Editing a minibinder against ribosome-binding factor A

The target is ribosome-binding factor A from Bacteroidota: MAAGSRQKKYSSLLQKDLSEIFQKQMANAFGKAFITITDVEVSPDLSFAKIYLSLMLSDKPSETLEMIRERKSEIRKHLGNRIGKQVRIVPEIAFFIDDTLEKASRMEDILSKLEIPPEEEEEEDDENNED

The starting binder is: SNWEPIFFIREKLGNTTIRIYIFQNENGRFSAVMELRDDDEPDYRVKEKIPEDEGLSEEELFRRAREVIKRRAPEFTILLEMLENFREFLLRRQ

Every structure and every effect on binding described here is a computational prediction, not a measurement.

The first trial is R10K, in the binder's first strand. Arg10 makes a backbone hydrogen bond to target Gln15, rests on Thr38 and forms salt bridges with Asp39 and Asp98. The edit seems favorable to predicted binding and joins the parent sequence, the best design so far. Lys10 keeps the target contacts with Gln15, Thr38 and Asp39, and now also packs against Asp39, but loses Asp98. A slimmer positive side chain may fit this acidic patch more easily.

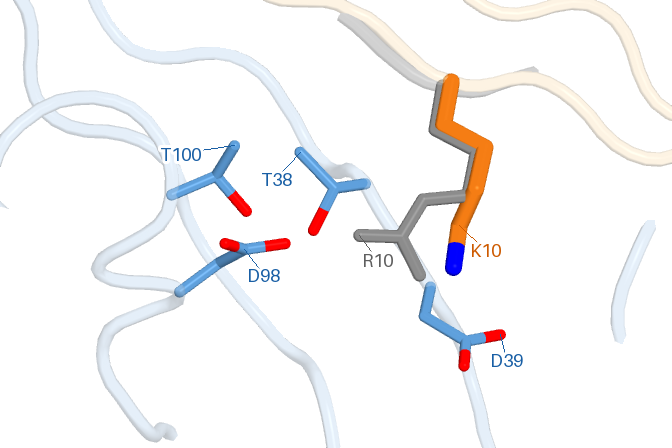
R10K near target Thr38, Asp39 and Asp98, with the old side chain gray, the new one orange and target residues blue. In every panel, a dashed line is a polar contact in that particular model; the text counts only contacts that most of the models share.

The next trial pairs F8M and K12H in the same strand. Binder Phe8 hydrogen-bonds through its backbone to target Thr36 and lies against Thr38, Thr100 and Leu101, while binder Lys12 makes a backbone bond to target Ser12. Following these edits, the target is predicted to be bound less well, so both are dropped. Met8 keeps the same partners, but His12 only grazes the target. Either the lost ring or the change at position 12 could be responsible.

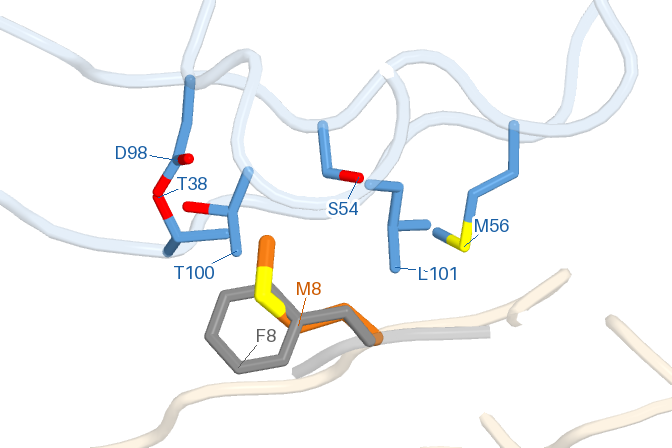
F8M among target Thr38, Met56, Thr100 and Leu101.

R45K and F86Y come next. In the fourth strand, binder Arg45 bonds to the backbone of target Leu114 and touches Ile116. In the second helix, binder Phe86 sits against target Phe34 and Leu57. With these edits, the modelled complex seems more loosely bound, and neither is kept. Tyr86 retains its partners, whereas Lys45 loses its hold. Lysine may lack the reach, or the new hydroxyl may suit its oily surroundings poorly.

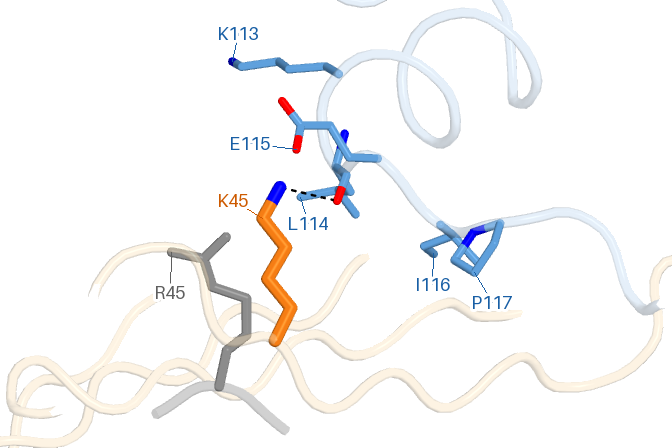
R45K beside target Leu114, Glu115 and Ile116.

Another trial combines F7M and F23Y. Binder Phe7, in the first strand, touches target Phe34 and Met56, and binder Phe23, in the second, touches target Met107 and Ile110. The pair is expected to weaken binding and is discarded. Met7 trades target Met56 for Thr36, Tyr23 keeps its neighbors, and contacts with target Ala104, Leu111 and Leu114 disappear elsewhere. These nonpolar surfaces may prefer plain phenyl rings, though the two effects cannot be separated.

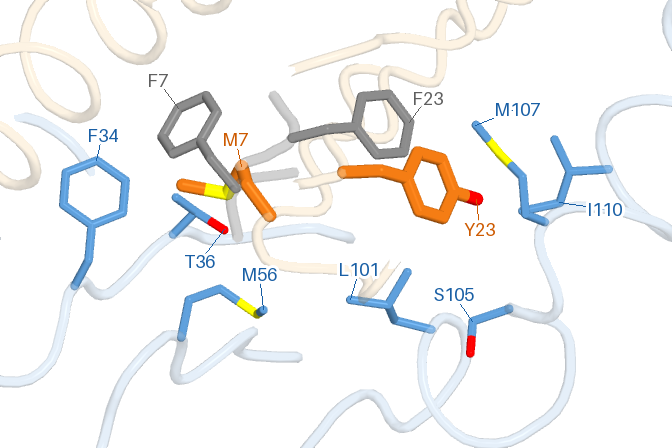
F7M and F23Y with target Phe34, Met56, Met107 and Ile110.

K12R is then tried with E58M. Binder Lys12 has its backbone bond to target Ser12, and binder Glu58, in the first helix, has no lasting target contact. The predicted verdict is a gain, and both enter the parent sequence. Arg12 keeps the bond, Met58 stays off the interface, and binder Lys47 gains packing on target Leu114. These small differences do not explain the improvement.

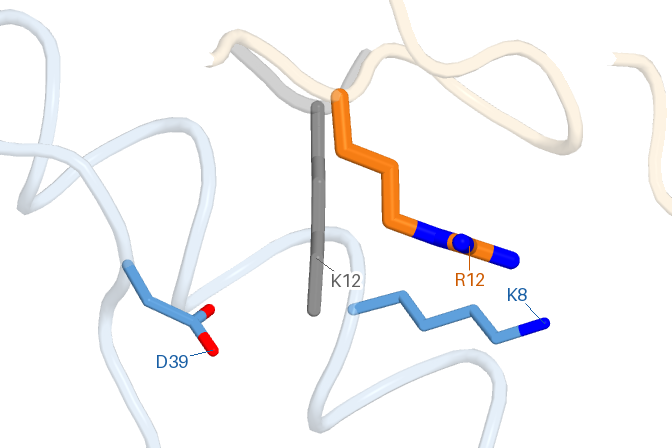
K12R near target Lys8 and Asp39.

Y21L changes a second-strand tyrosine that leans on target Ile110 and Leu114. Placed in the parent sequence, it seems strongly unfavorable to predicted binding and is rejected. Leu21 keeps both partners and adds target Leu101, but the binder shifts, and its Pro5, Phe7 and Phe8 each lose a contact. The branched side chain may unsettle the neighboring strand's fit.

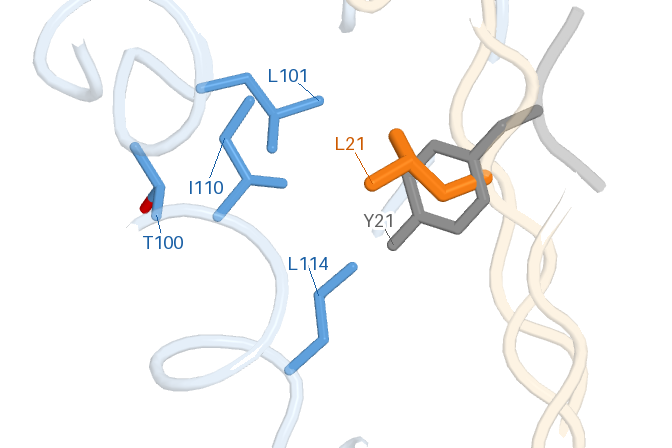
Y21L with target Leu101, Ile110 and Leu114.

The following trial joins E11K with Y21R. Binder Glu11, in the first strand, only brushes target Gln15, and binder Tyr21 still rests on target Ile110 and Leu114. After these edits, the target is predicted to be bound far less well, and the parent sequence stands. No reliable binding arrangement emerges, so new contacts cannot be read. A charge among nonpolar residues at position 21 is one possible cause, and the charge reversal at 11 is another.

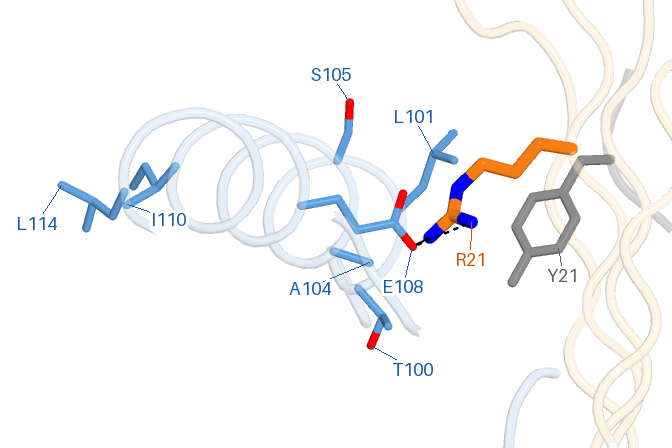
Y21R with target Leu101, Ile110 and Leu114.

M82Q alters the second helix, where binder Met82 lies against target Ser19 and Gln23. With this edit, the modelled complex seems more tightly bound, and it is carried forward. Gln82 hydrogen-bonds to target Gln23. The binder also shifts, bringing its Ile6 onto target Leu57 while giving up a few other contacts. An amide probably suits this polar stretch of target helix better than methionine does.

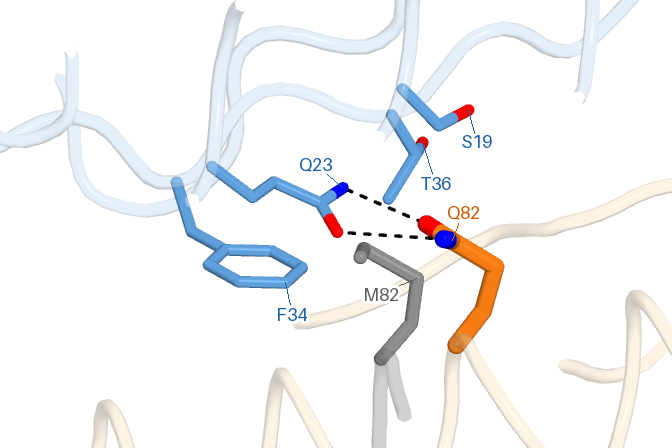
M82Q beside target Ser19 and Gln23.

Y21L returns, now with D43E. In the current parent sequence, binder Tyr21 touches target Leu101 and Ile110, while the binder's loop residue Asp43 has no stable partner. The combination is expected to weaken binding and is set aside. The binder shifts, Leu21 moves to target Met56, and binder Phe23 loses target Met107. Glu43 scarcely reaches target Glu130. This echoes the earlier trouble with leucine, though D43E may contribute.

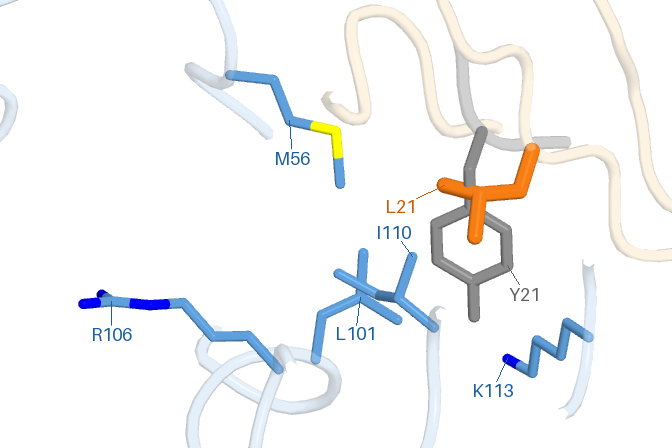
Y21L with target Met56, Leu101 and Ile110.

D43L replaces that same unengaged aspartate on its own. The predicted verdict is roughly neutral, and the edit is not adopted. Leu43 meets target Pro117, and new polar links to target Arg106 and Lys113 appear elsewhere, while binder Phe8 loses target Leu101. Extra contacts toward the target's probably flexible tail may be worth little.

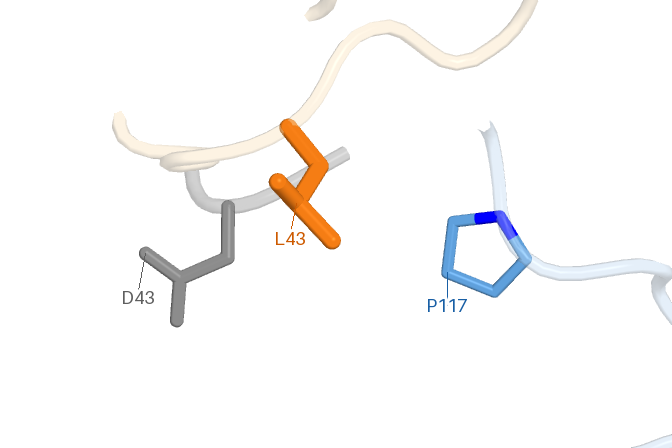
D43L near target Pro117, with the old binder laid onto the new pose.

R19L and F89Y are tested together. Binder Arg19, in the second strand, has no consistent target contact, and binder Phe89, in the second helix, touches target Ala33, Phe34 and Leu57. The pair seems favorable to predicted binding and becomes part of the parent sequence. Leu19 stays clear of the target. Tyr89 keeps target Phe34 and Leu57 and hydrogen-bonds to the backbone of Lys32, while binder Arg12 takes over the salt bridge to target Asp39 from binder Lys10. A ring that both packs and bonds plausibly helps, but neither edit is tested alone.

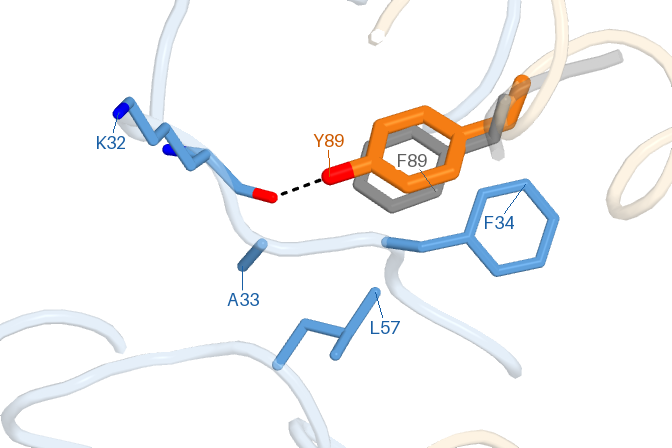
F89Y with target Lys32, Ala33, Phe34 and Leu57.

W3L is next combined with K10H. The binder's loop residue Trp3 hardly touches target Met107. Binder Lys10 has its backbone bond to target Gln15, packs on Thr38 and now pairs with Asp98. Following these edits, the target is expected to be bound much more weakly, and both are dropped. No dependable model of the complex results. Histidine, shorter and mostly uncharged, would replace the salt bridge poorly, although losing the tryptophan could also matter.

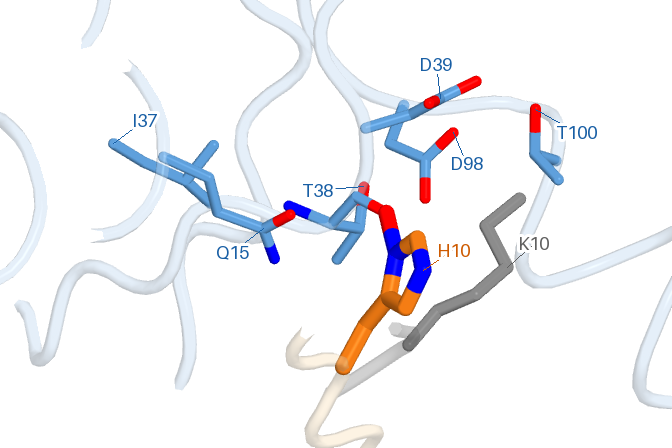
K10H near target Thr38, Asp39 and Asp98.

Another trial pairs E35Y with N85M. Binder Glu35, in the third strand, has no regular partner by now. Binder Asn85, in the second helix, hydrogen-bonds to target Glu20 and Gln23 and touches Phe34. With these edits, the modelled complex seems far more loosely bound, and they are rejected. Tyr35 reaches target Ile110 and Lys113, while Met85 packs on target Gln23 and Phe34 without hydrogen bonds. The binder shifts, and its Phe8 loses the backbone bond to target Thr36. This trial alone cannot assign the cause.

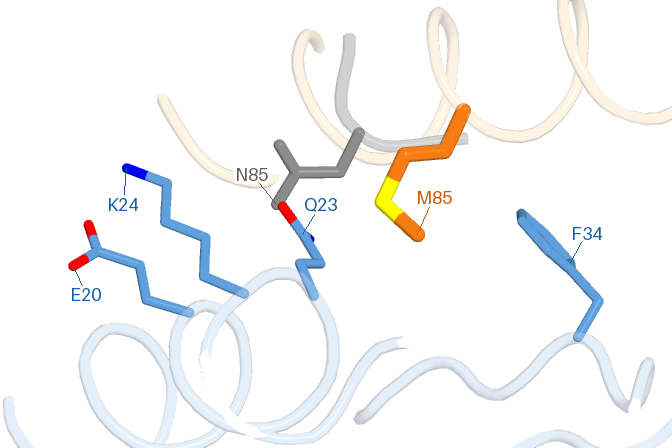
N85M with target Glu20, Gln23 and Phe34.

N85M is then tried alone, replacing the asparagine that bonds to target Glu20 and Gln23. It is expected to weaken binding greatly and is not kept. Met85 touches both residues but cannot replace those bonds. The binder shifts again, breaking the bonds from its Phe8 to target Thr36 and from its Gln82 to target Gln23. This edit is enough to produce a large loss, suggesting that the small amide holds the helix in position.

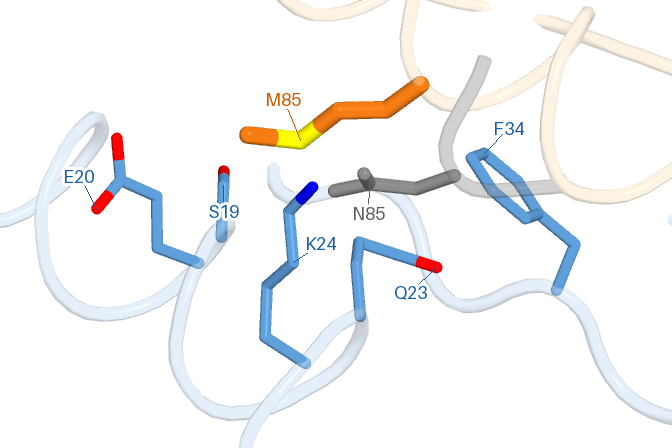
N85M alone, with target Glu20, Gln23 and Phe34.

E35Y also gets its own trial, starting from the same unpartnered glutamate. The predicted verdict is about neutral, so the parent sequence is unchanged. Tyr35 finds no lasting contact, although the binder shifts and exchanges some contacts elsewhere. The position appears tolerant, which further implicates N85M in the paired result.

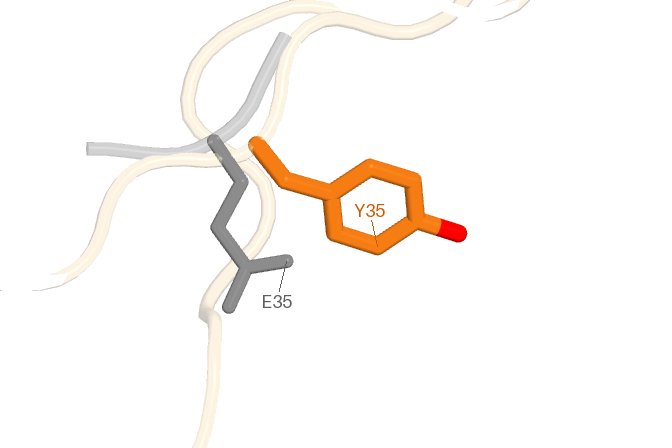
E35Y, with no target residue close enough to be drawn.

Y21S shrinks the binder tyrosine that rests on target Leu101 and Ile110. It seems largely inconsequential for predicted binding and is not adopted. Ser21 barely meets the target, the binder shifts, and its Phe8 regains target Leu101. The ring is therefore apparently dispensable in this parent sequence. Leucine may have done harm by fitting awkwardly, but the contacts do not settle this.

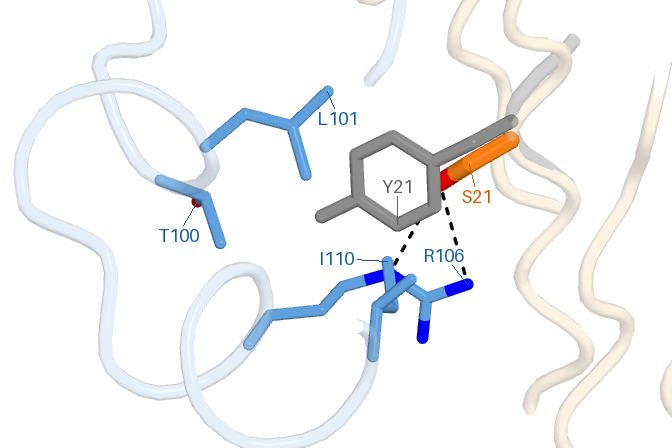
Y21S near target Leu101, Arg106 and Ile110.

The best design carries R10K, K12R, R19L, E58M, M82Q and F89Y. It is predicted to bind far better than the starting binder, with a confidently modelled interface: SNWEPIFFIKERLGNTTILIYIFQNENGRFSAVMELRDDDEPDYRVKEKIPEDEGLSMEELFRRAREVIKRRAPEFTILLEQLENFREYLLRRQ

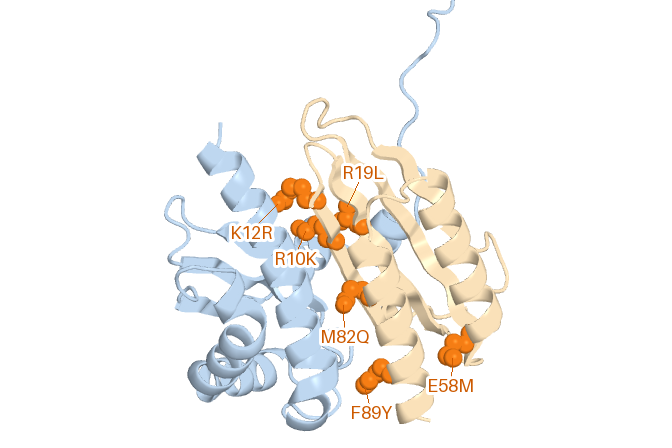
The final complex, with the target pale blue, the binder pale orange and side chains that differ from the start as orange spheres.

The predictions favor a binder whose first strand lies along the target's strand at Thr36 to Asp39. Binder Phe8 supplies a backbone bond and a packing ring, while the positive Lys10 and Arg12 meet target Asp98 and Asp39. Nonpolar side chains cover the nonpolar patches: binder Phe7, Phe86 and Tyr89 on target Phe34, and binder Pro5 and Phe23 around target Leu101, Met107 and Ile110. On the second helix, the predictions favor amides at binder positions 82 and 85, facing target Gln23 and Glu20, and they accommodate a tyrosine at 89 that reaches the backbone of target Lys32.

The clearest things to avoid are methionine at binder position 85 and leucine at 21, although serine is tolerated at 21. Histidine at 10 or 12, methionine at 7 or 8, arginine at 21, lysine at 45 and tyrosine at 23 or 86 are also suspect, but only on the evidence of paired edits. Larger nonpolar residues at binder positions 35 and 43 bring no predicted benefit.